The target is an SH3 domain-containing protein from unclassified Candidatus Bathyarchaeota.

Target sequence: MKRQRYRVVKEHRASFPYAMLASEGDEVTVGREDPEMPGWYWCKDGRGIEMWVPSTHLAIDGKKGKFTQDYNSTELDAAVGETVQRLGESLGWIECLNGQWRYGWIPLPKLEHLD

Starting nanobody, numbered sequentially along the chain: QVQLVETGGGLVQAGGSLRLSCAASGNISNINIIGWFRQAPGKQRELVAAIHGDRFAIYADSVKGRFTISRDNTKGSVYLQMNSLKPEDTAVYYCAALIINDPPDNHEYWGRGTQVTVSS

Folding the sequences together gives this model.
């Protein structure tokens, strides 16, 4: 049975005050890989936005990347005890929807599955 | 006020397809999120798919690759194309919208729901 719901067990606050929004097929310049989070690359899009992007969402060829699916880098602020619905998982992070219909990523170690 | 009316539900065999429609009327220009939730008997209501902002589609993990949400920009209608249906997709499907106000006075609007039944 797939894990569909989590409880927040450690507070999360977004690391960036901005987000990268990309559609499948959009291109980025692929930069450094995060030394702490393998598979996350620092990318720059055509609008000049720079952000971490998971390799699960990119077809990478050297310094060029092309999105293989839509991507929204928004992180979800979350307090301990909140429940979220899982929308997906990439490289240690969970895409979530909270009870106020807010979308965003939360690191998996901050979550405890409920089902 | 926003009013939401769902159509397109029904009985379908597993592996089949259905397309749900949601007609939105009223003060729809301020909708921040619109989409579909479902509730099966004895289960909690869950998101199926929604459009967040003007074009960002989100999906429950269980429907990715099978369901597609779309919006008709000229009519304000929202659609859910459901392919490769499974018996576990059986539920009442609700069209739902959220208007986020400033100051915080968010309004959730729900349709009455449409039954989708997937027979094995």
């Amino acid at each position: 049975m797939k894990r569909q719901r989590y409880r927040v067990v450690k507070e999360h606050r977004a690391s960036f005050p901005y987000a990268m929004l990309a559609s499948e097929g959009d291109e980025v310049t692929v930069g450094r890989e995060d030394p702490e989070m393998p598979g996350w690359y620092w990318c720059k899009d055509g609008r000049g936005i720079e952000m971490w992007v998971p390799s699960t969402h990119l077809a990478i060829d050297g310094k060029k990347g092309k999105f293989t699916q839509d991507y929204n880098s928004t992180e979800l602020d979350a307090a301990v005890g909140e429940t979220v619905q899982r929308l997906g998982e990439s490289l240690g992070w969970i895409e979530c929807l909270n009870g106020q219909w807010r979308y965003g990523w939360i690191p998996l170690p901050k979550l405890e599955h409920l089902d | 006020q926003v009013q939401l009316v769902e159509t397109g539900g029904g009985l379908v065999q597993a592996g089949g397809s259905l397309r749900l429609s949601c007609a939105a009327s009223g003060n729809i220009s301020n909708i921040n999120i619109i989409g579909w939730f479902r509730q099966a008997p004895g289960k909690q209501r869950e998101l199926v798919a929604a459009i967040h902002g003007d074009r960002f589609a989100i999906y429950a993990d269980s429907v990715k690759g099978r369901f597609t949400i779309s919006r008709d920009n000229t009519k304000g209608s929202v659609y859910l194309q459901m392919n490769s249906l499974k018996p576990e997709d059986t539920a009442v499907y609700y069209c739902a919208a959220l208007i986020i106000n400033d100051p915080p006075d968010n309004h959730e609007y729900w349709g009455r729901g449409t039954q989708v039944t997937v027979s094995s």

All structures and binding outcomes here were computed, not measured.

Round 1 swapped the binder's F to G at position 56, A to F at 97 and L to V at 98, and the predicted complex became much less stable. F56, in CDR2, had rested against the target's N72 and Y103, and L98, in CDR3, against its W101. Smaller side chains may have given up that packing, but the variant could not be placed reliably. The starting design remained the running best.

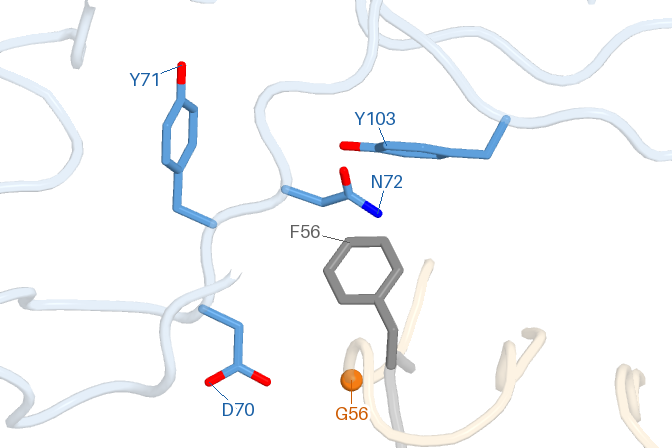
F to G at 56 overlaid on the earlier pose near target D70, Y71, N72 and Y103, with the old side chain gray, the new orange and the target blue. Only one of the repeated predictions is pictured each time, with dashes for its possible hydrogen bonds; a bond that most other predictions lack is treated as absent in the text.

Round 2, N to R at position 106, was classed as raising predicted affinity and became the running best. This CDR3 asparagine had no consistent partner, whereas arginine hydrogen-bonded to the backbone of target Q100. Its longer reach apparently outweighed sitting near the target's R102, another positive charge.

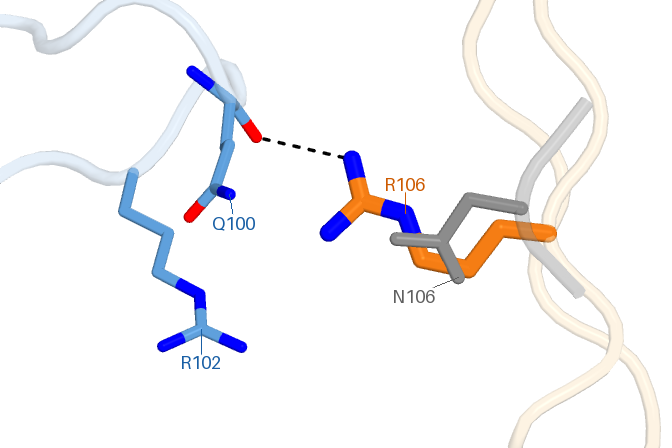
N to R at 106, with target Q100 and R102.

According to the model, round 3's L to I at position 98 sharply decreased binding, so it was dropped. Both side chains packed against target W101, and the contacts leave the size of the loss unexplained. Isoleucine branches closer to the backbone, which may suit this spot poorly.

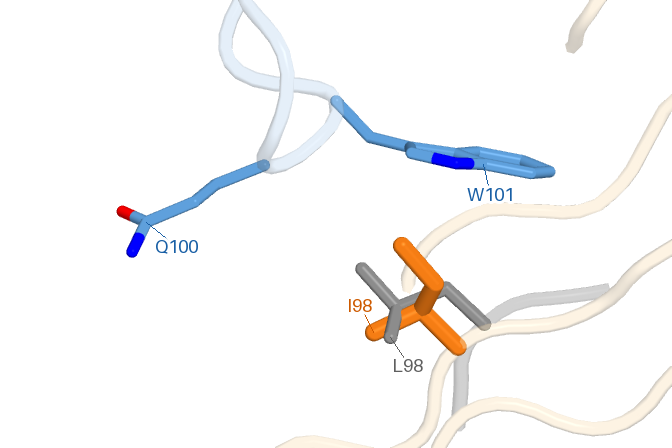
L to I at 98, with target Q100 and W101.

I'd call round 4, R to G at position 55, a heavy loser for predicted binding, and it was discarded. The arginine had only grazed target S23, and the variant had no dependable pose. Glycine may have made CDR2 too flexible.

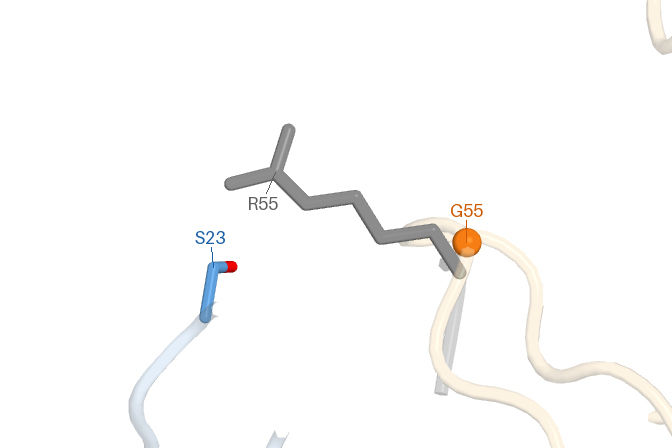
R to G at 55 overlaid on the earlier pose, with target S23.

With Y to H at position 59 in round 5, the modelled complex was about as stable as before. Either ring in this CDR2 position merely brushed target L87, so little seemed to depend on it. The running best kept its tyrosine.

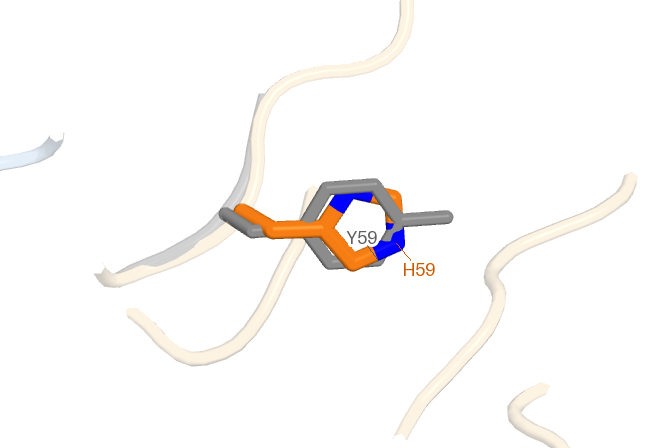
Y to H at 59, with no target residue close enough to draw.

Round 6 combined I to F at position 33, F to M at 56 and L to G at 98, and was classed as strongly reducing predicted affinity. In CDR1, F33 still met target W101, but G98 hardly reached it. M56 kept the running best's contacts with target D70, Y71 and N72 while losing Y103. Thinner packing on the two aromatic residues may have been the cost, and the set was rejected.

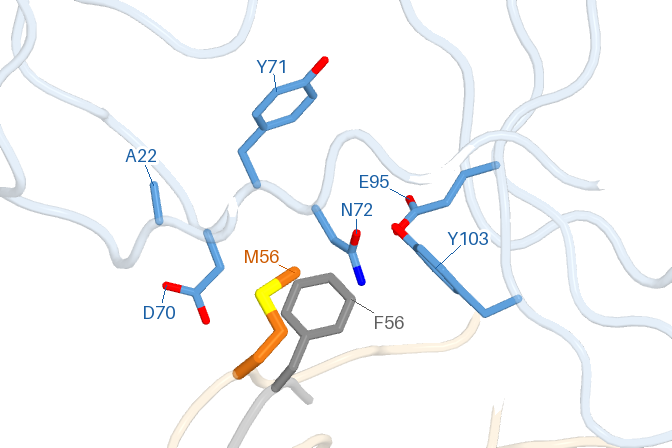
F to M at 56, with target D70, Y71, N72 and Y103.

In the model, round 7's F to L at position 56, A to V at 97 and L to E at 98 greatly decreased binding, and none was kept. L56 touched target L21 and N72 but let go of D70, Y71 and Y103, while V97, like the alanine, only skimmed target W101. E98 stayed against W101 and formed a salt bridge with target R102, which was not enough to rescue the combination.

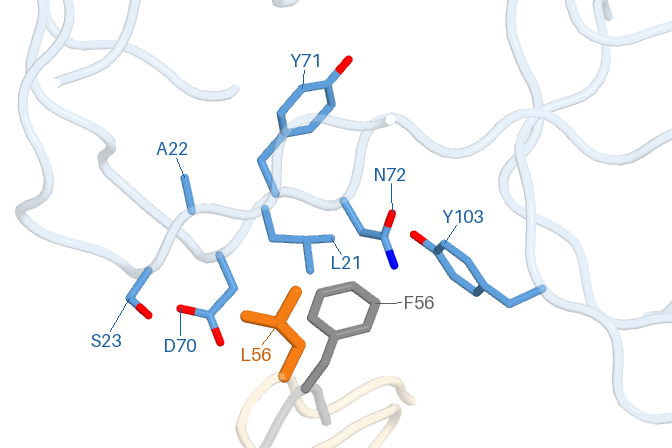
F to L at 56, with target L21, D70, Y71, N72 and Y103.

Round 8 brought H to F at position 52, G to S at 53 and P to G at 104, which I'd call a winner for predicted binding. All three joined the running best. F52 grazed target Y103 as the histidine had, and the other two made no lasting contact. The binder's E108 gained a hydrogen bond to target W101, perhaps through a small loop adjustment, but no single swap can take the credit.

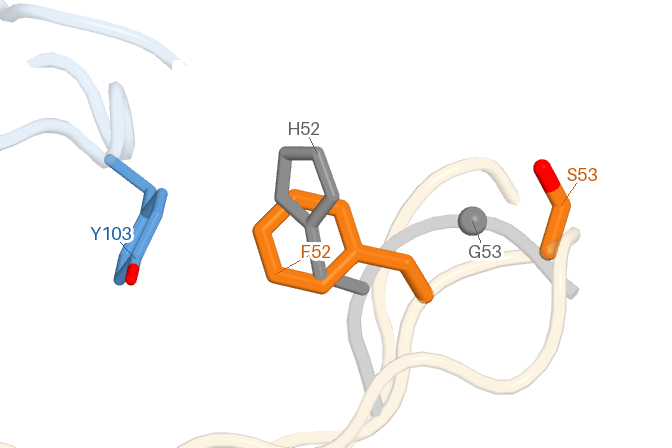
H to F at 52 and G to S at 53, with target Y103.

Given F to H at position 56, Y to M at 59 and E to L at 108 in round 9, the complex was predicted to be far less stable. No trustworthy pose emerged, and the running best stood. Leucine cannot make glutamate's hydrogen bond to target W101, and histidine offers target Y103 a smaller, more polar ring, so either could have contributed.

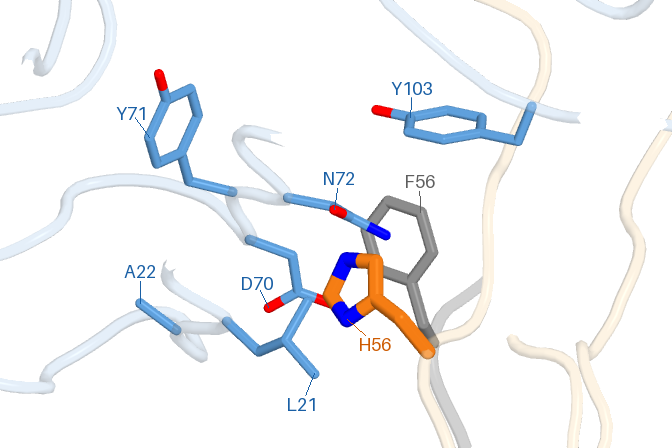
F to H at 56, with target D70, Y71, N72 and Y103.

Round 10's F to W at position 52, F to M at 56 and L to F at 98 fell into the strongly affinity-reducing class of predictions and were set aside. The binding pose was uncertain. Bulkier rings might have crowded target Y103 and W101, while position 56 lost the ring that had rested on Y103.

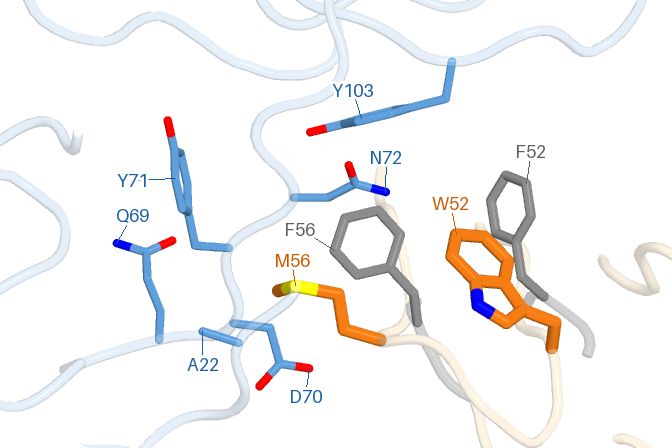
F to M at 56 and F to W at 52 overlaid on the earlier pose, with target N72 and Y103.

The model indicated that N to D at position 101, in round 11, left binding essentially unaffected. Neither version of this CDR3 residue held on to the target, so the added charge had no obvious partner. The running best was unchanged.

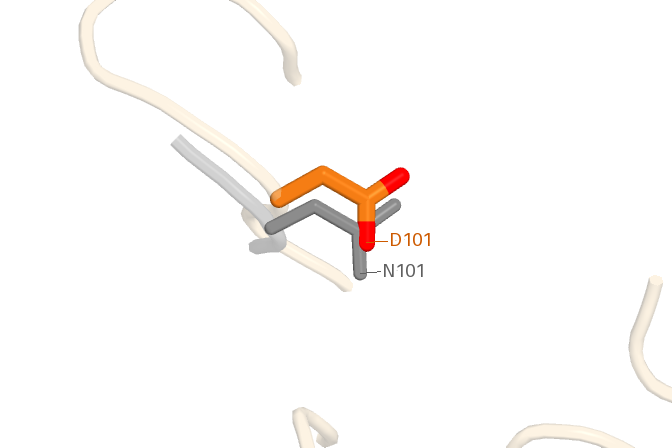
N to D at 101, with no target residue near enough to show.

I'd rate round 12, with F to Y at position 52, F to I at 56 and I to T at 58, a big loser for predicted binding. It gave no reliable pose and was not kept. The binder's I58 had spanned target L87, L97 and Y103, a hydrophobic patch probably ill suited to small, polar threonine, although the other swaps may share the blame.

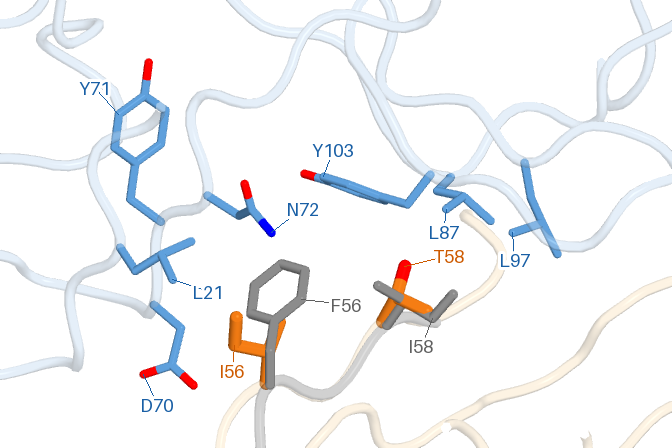
F to I at 56 and I to T at 58 overlaid on the earlier pose, with target N72, L87, L97 and Y103.

Once the binder acquired D to W at position 54, F to Q at 56 and I to W at 58 in round 13, its modelled complex was much less stable. The pose shifted: W54 took over contact with target N72 and Y103, Q56 was left without a partner, and W58 hydrogen-bonded to the backbone of target R86 and L87. Meanwhile the binder's D61 lost its salt bridge to R86, and its L47 left target L97. The new contacts apparently could not replace the old, and the variant was dropped.

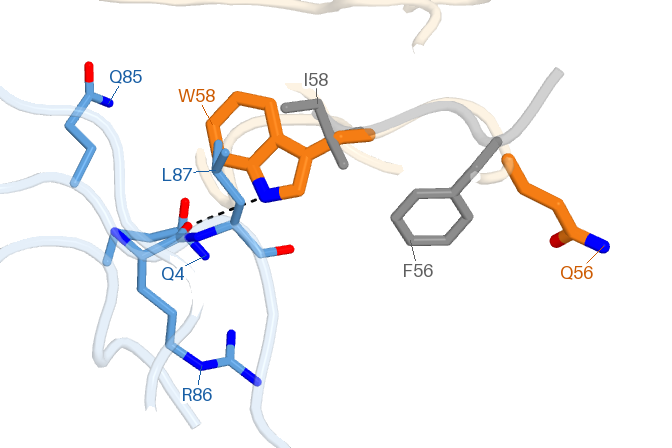
I to W at 58 and F to Q at 56, with the old binder overlaid on the new pose near target Q85, R86 and L87.

Round 14 tried F to L at position 56, A to D at 97 and R to G at 106, a set classed as greatly lowering predicted affinity. The model found no convincing placement, and the running best held. Losing both the ring against target Y103 and the side chain that reached target Q100 is a plausible cause.

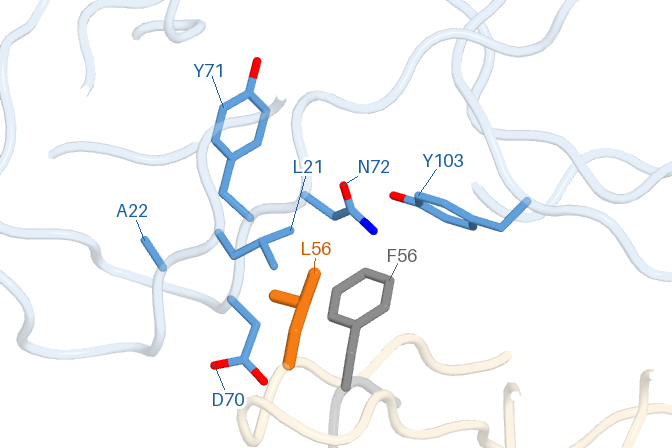
F to L at 56, with target L21, N72 and Y103.

According to the model, round 15's I to M at position 34 decreased binding steeply, so isoleucine stayed. Neither side chain steadily touched the target, and the loss of packing between binder D61 and target L87 explains little. This CDR1 residue may support the nanobody's own fold.

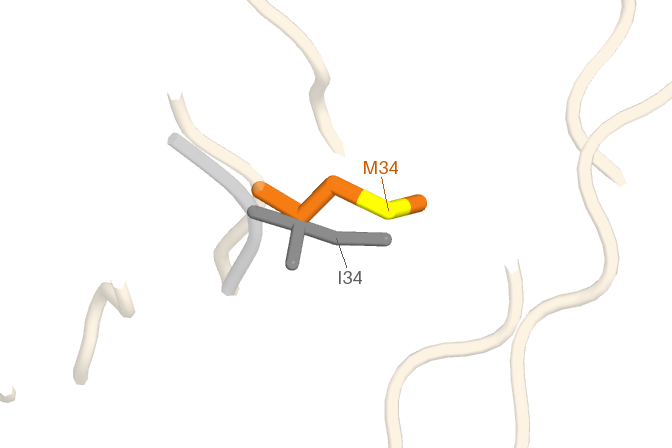
I to M at 34, with no target residue within drawing range.

Round 16 made A to K at position 57, A to G at 96 and P to D at 103, which I'd call a winner for predicted binding, and all were carried forward. K57 and D103, like their predecessors, had no regular target contact, while G96 largely gave up alanine's packing on target W101. The binder's F52 now settled against target Y103, perhaps because the loops had room to adjust, though the swaps' separate effects are unknown.

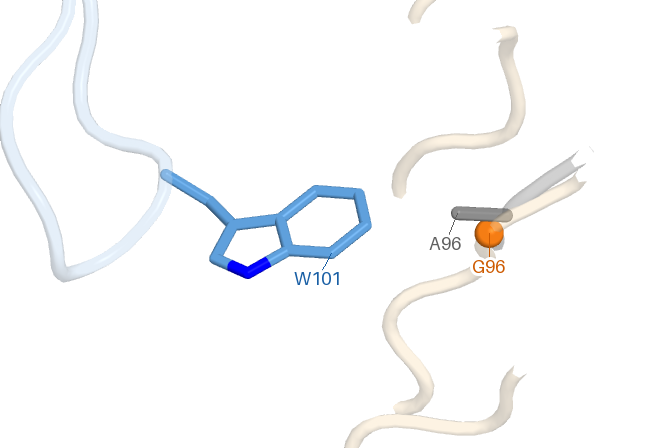
A to G at 96, with target W101.

That design was the overall best, combining the swaps from rounds 2, 8 and 16. It had a confidently modelled interface and far better predicted binding than the start.

Final sequence: QVQLVETGGGLVQAGGSLRLSCAASGNISNINIIGWFRQAPGKQRELVAAIFSDRFKIYADSVKGRFTISRDNTKGSVYLQMNSLKPEDTAVYYCGALIINDDGDRHEYWGRGTQVTVSS

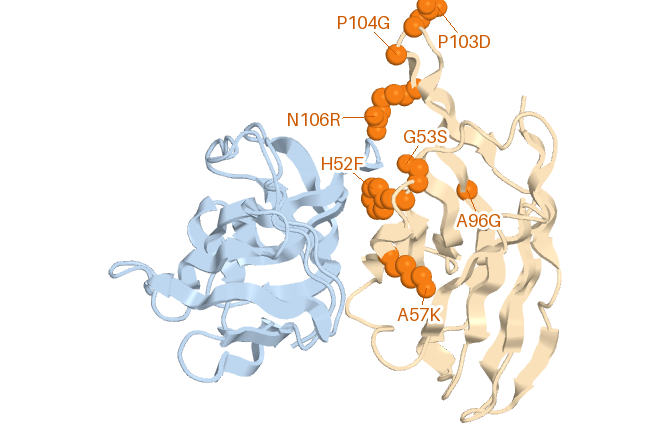
The whole final complex, with the target pale blue, the binder pale orange and the side chains that differ from the start as orange spheres.

The predictions favor a binder that surrounds the target's W101 with hydrophobic side chains, here I33, F37, L98 and W110, plus a hydrogen bond from E108. Around the target's L87, L97 and Y103, they favor the binder's aliphatic L47 and I58 and aromatic F52 and F56. Polar contacts complete the interface: binder R106 reaches the backbone of target Q100, framework residues D61 and K64 pair with target R86 and E95, and binder R45 and L47 make backbone hydrogen bonds to target R5 and Q85.

The predictions argue against replacing the binder's F56, since every variant without it fared far worse, although it was never swapped alone. They also disfavor isoleucine at binder position 98, glycine at 55 and methionine at 34, each costly by itself. Even a conservative swap, or one with little target contact, could greatly weaken predicted binding.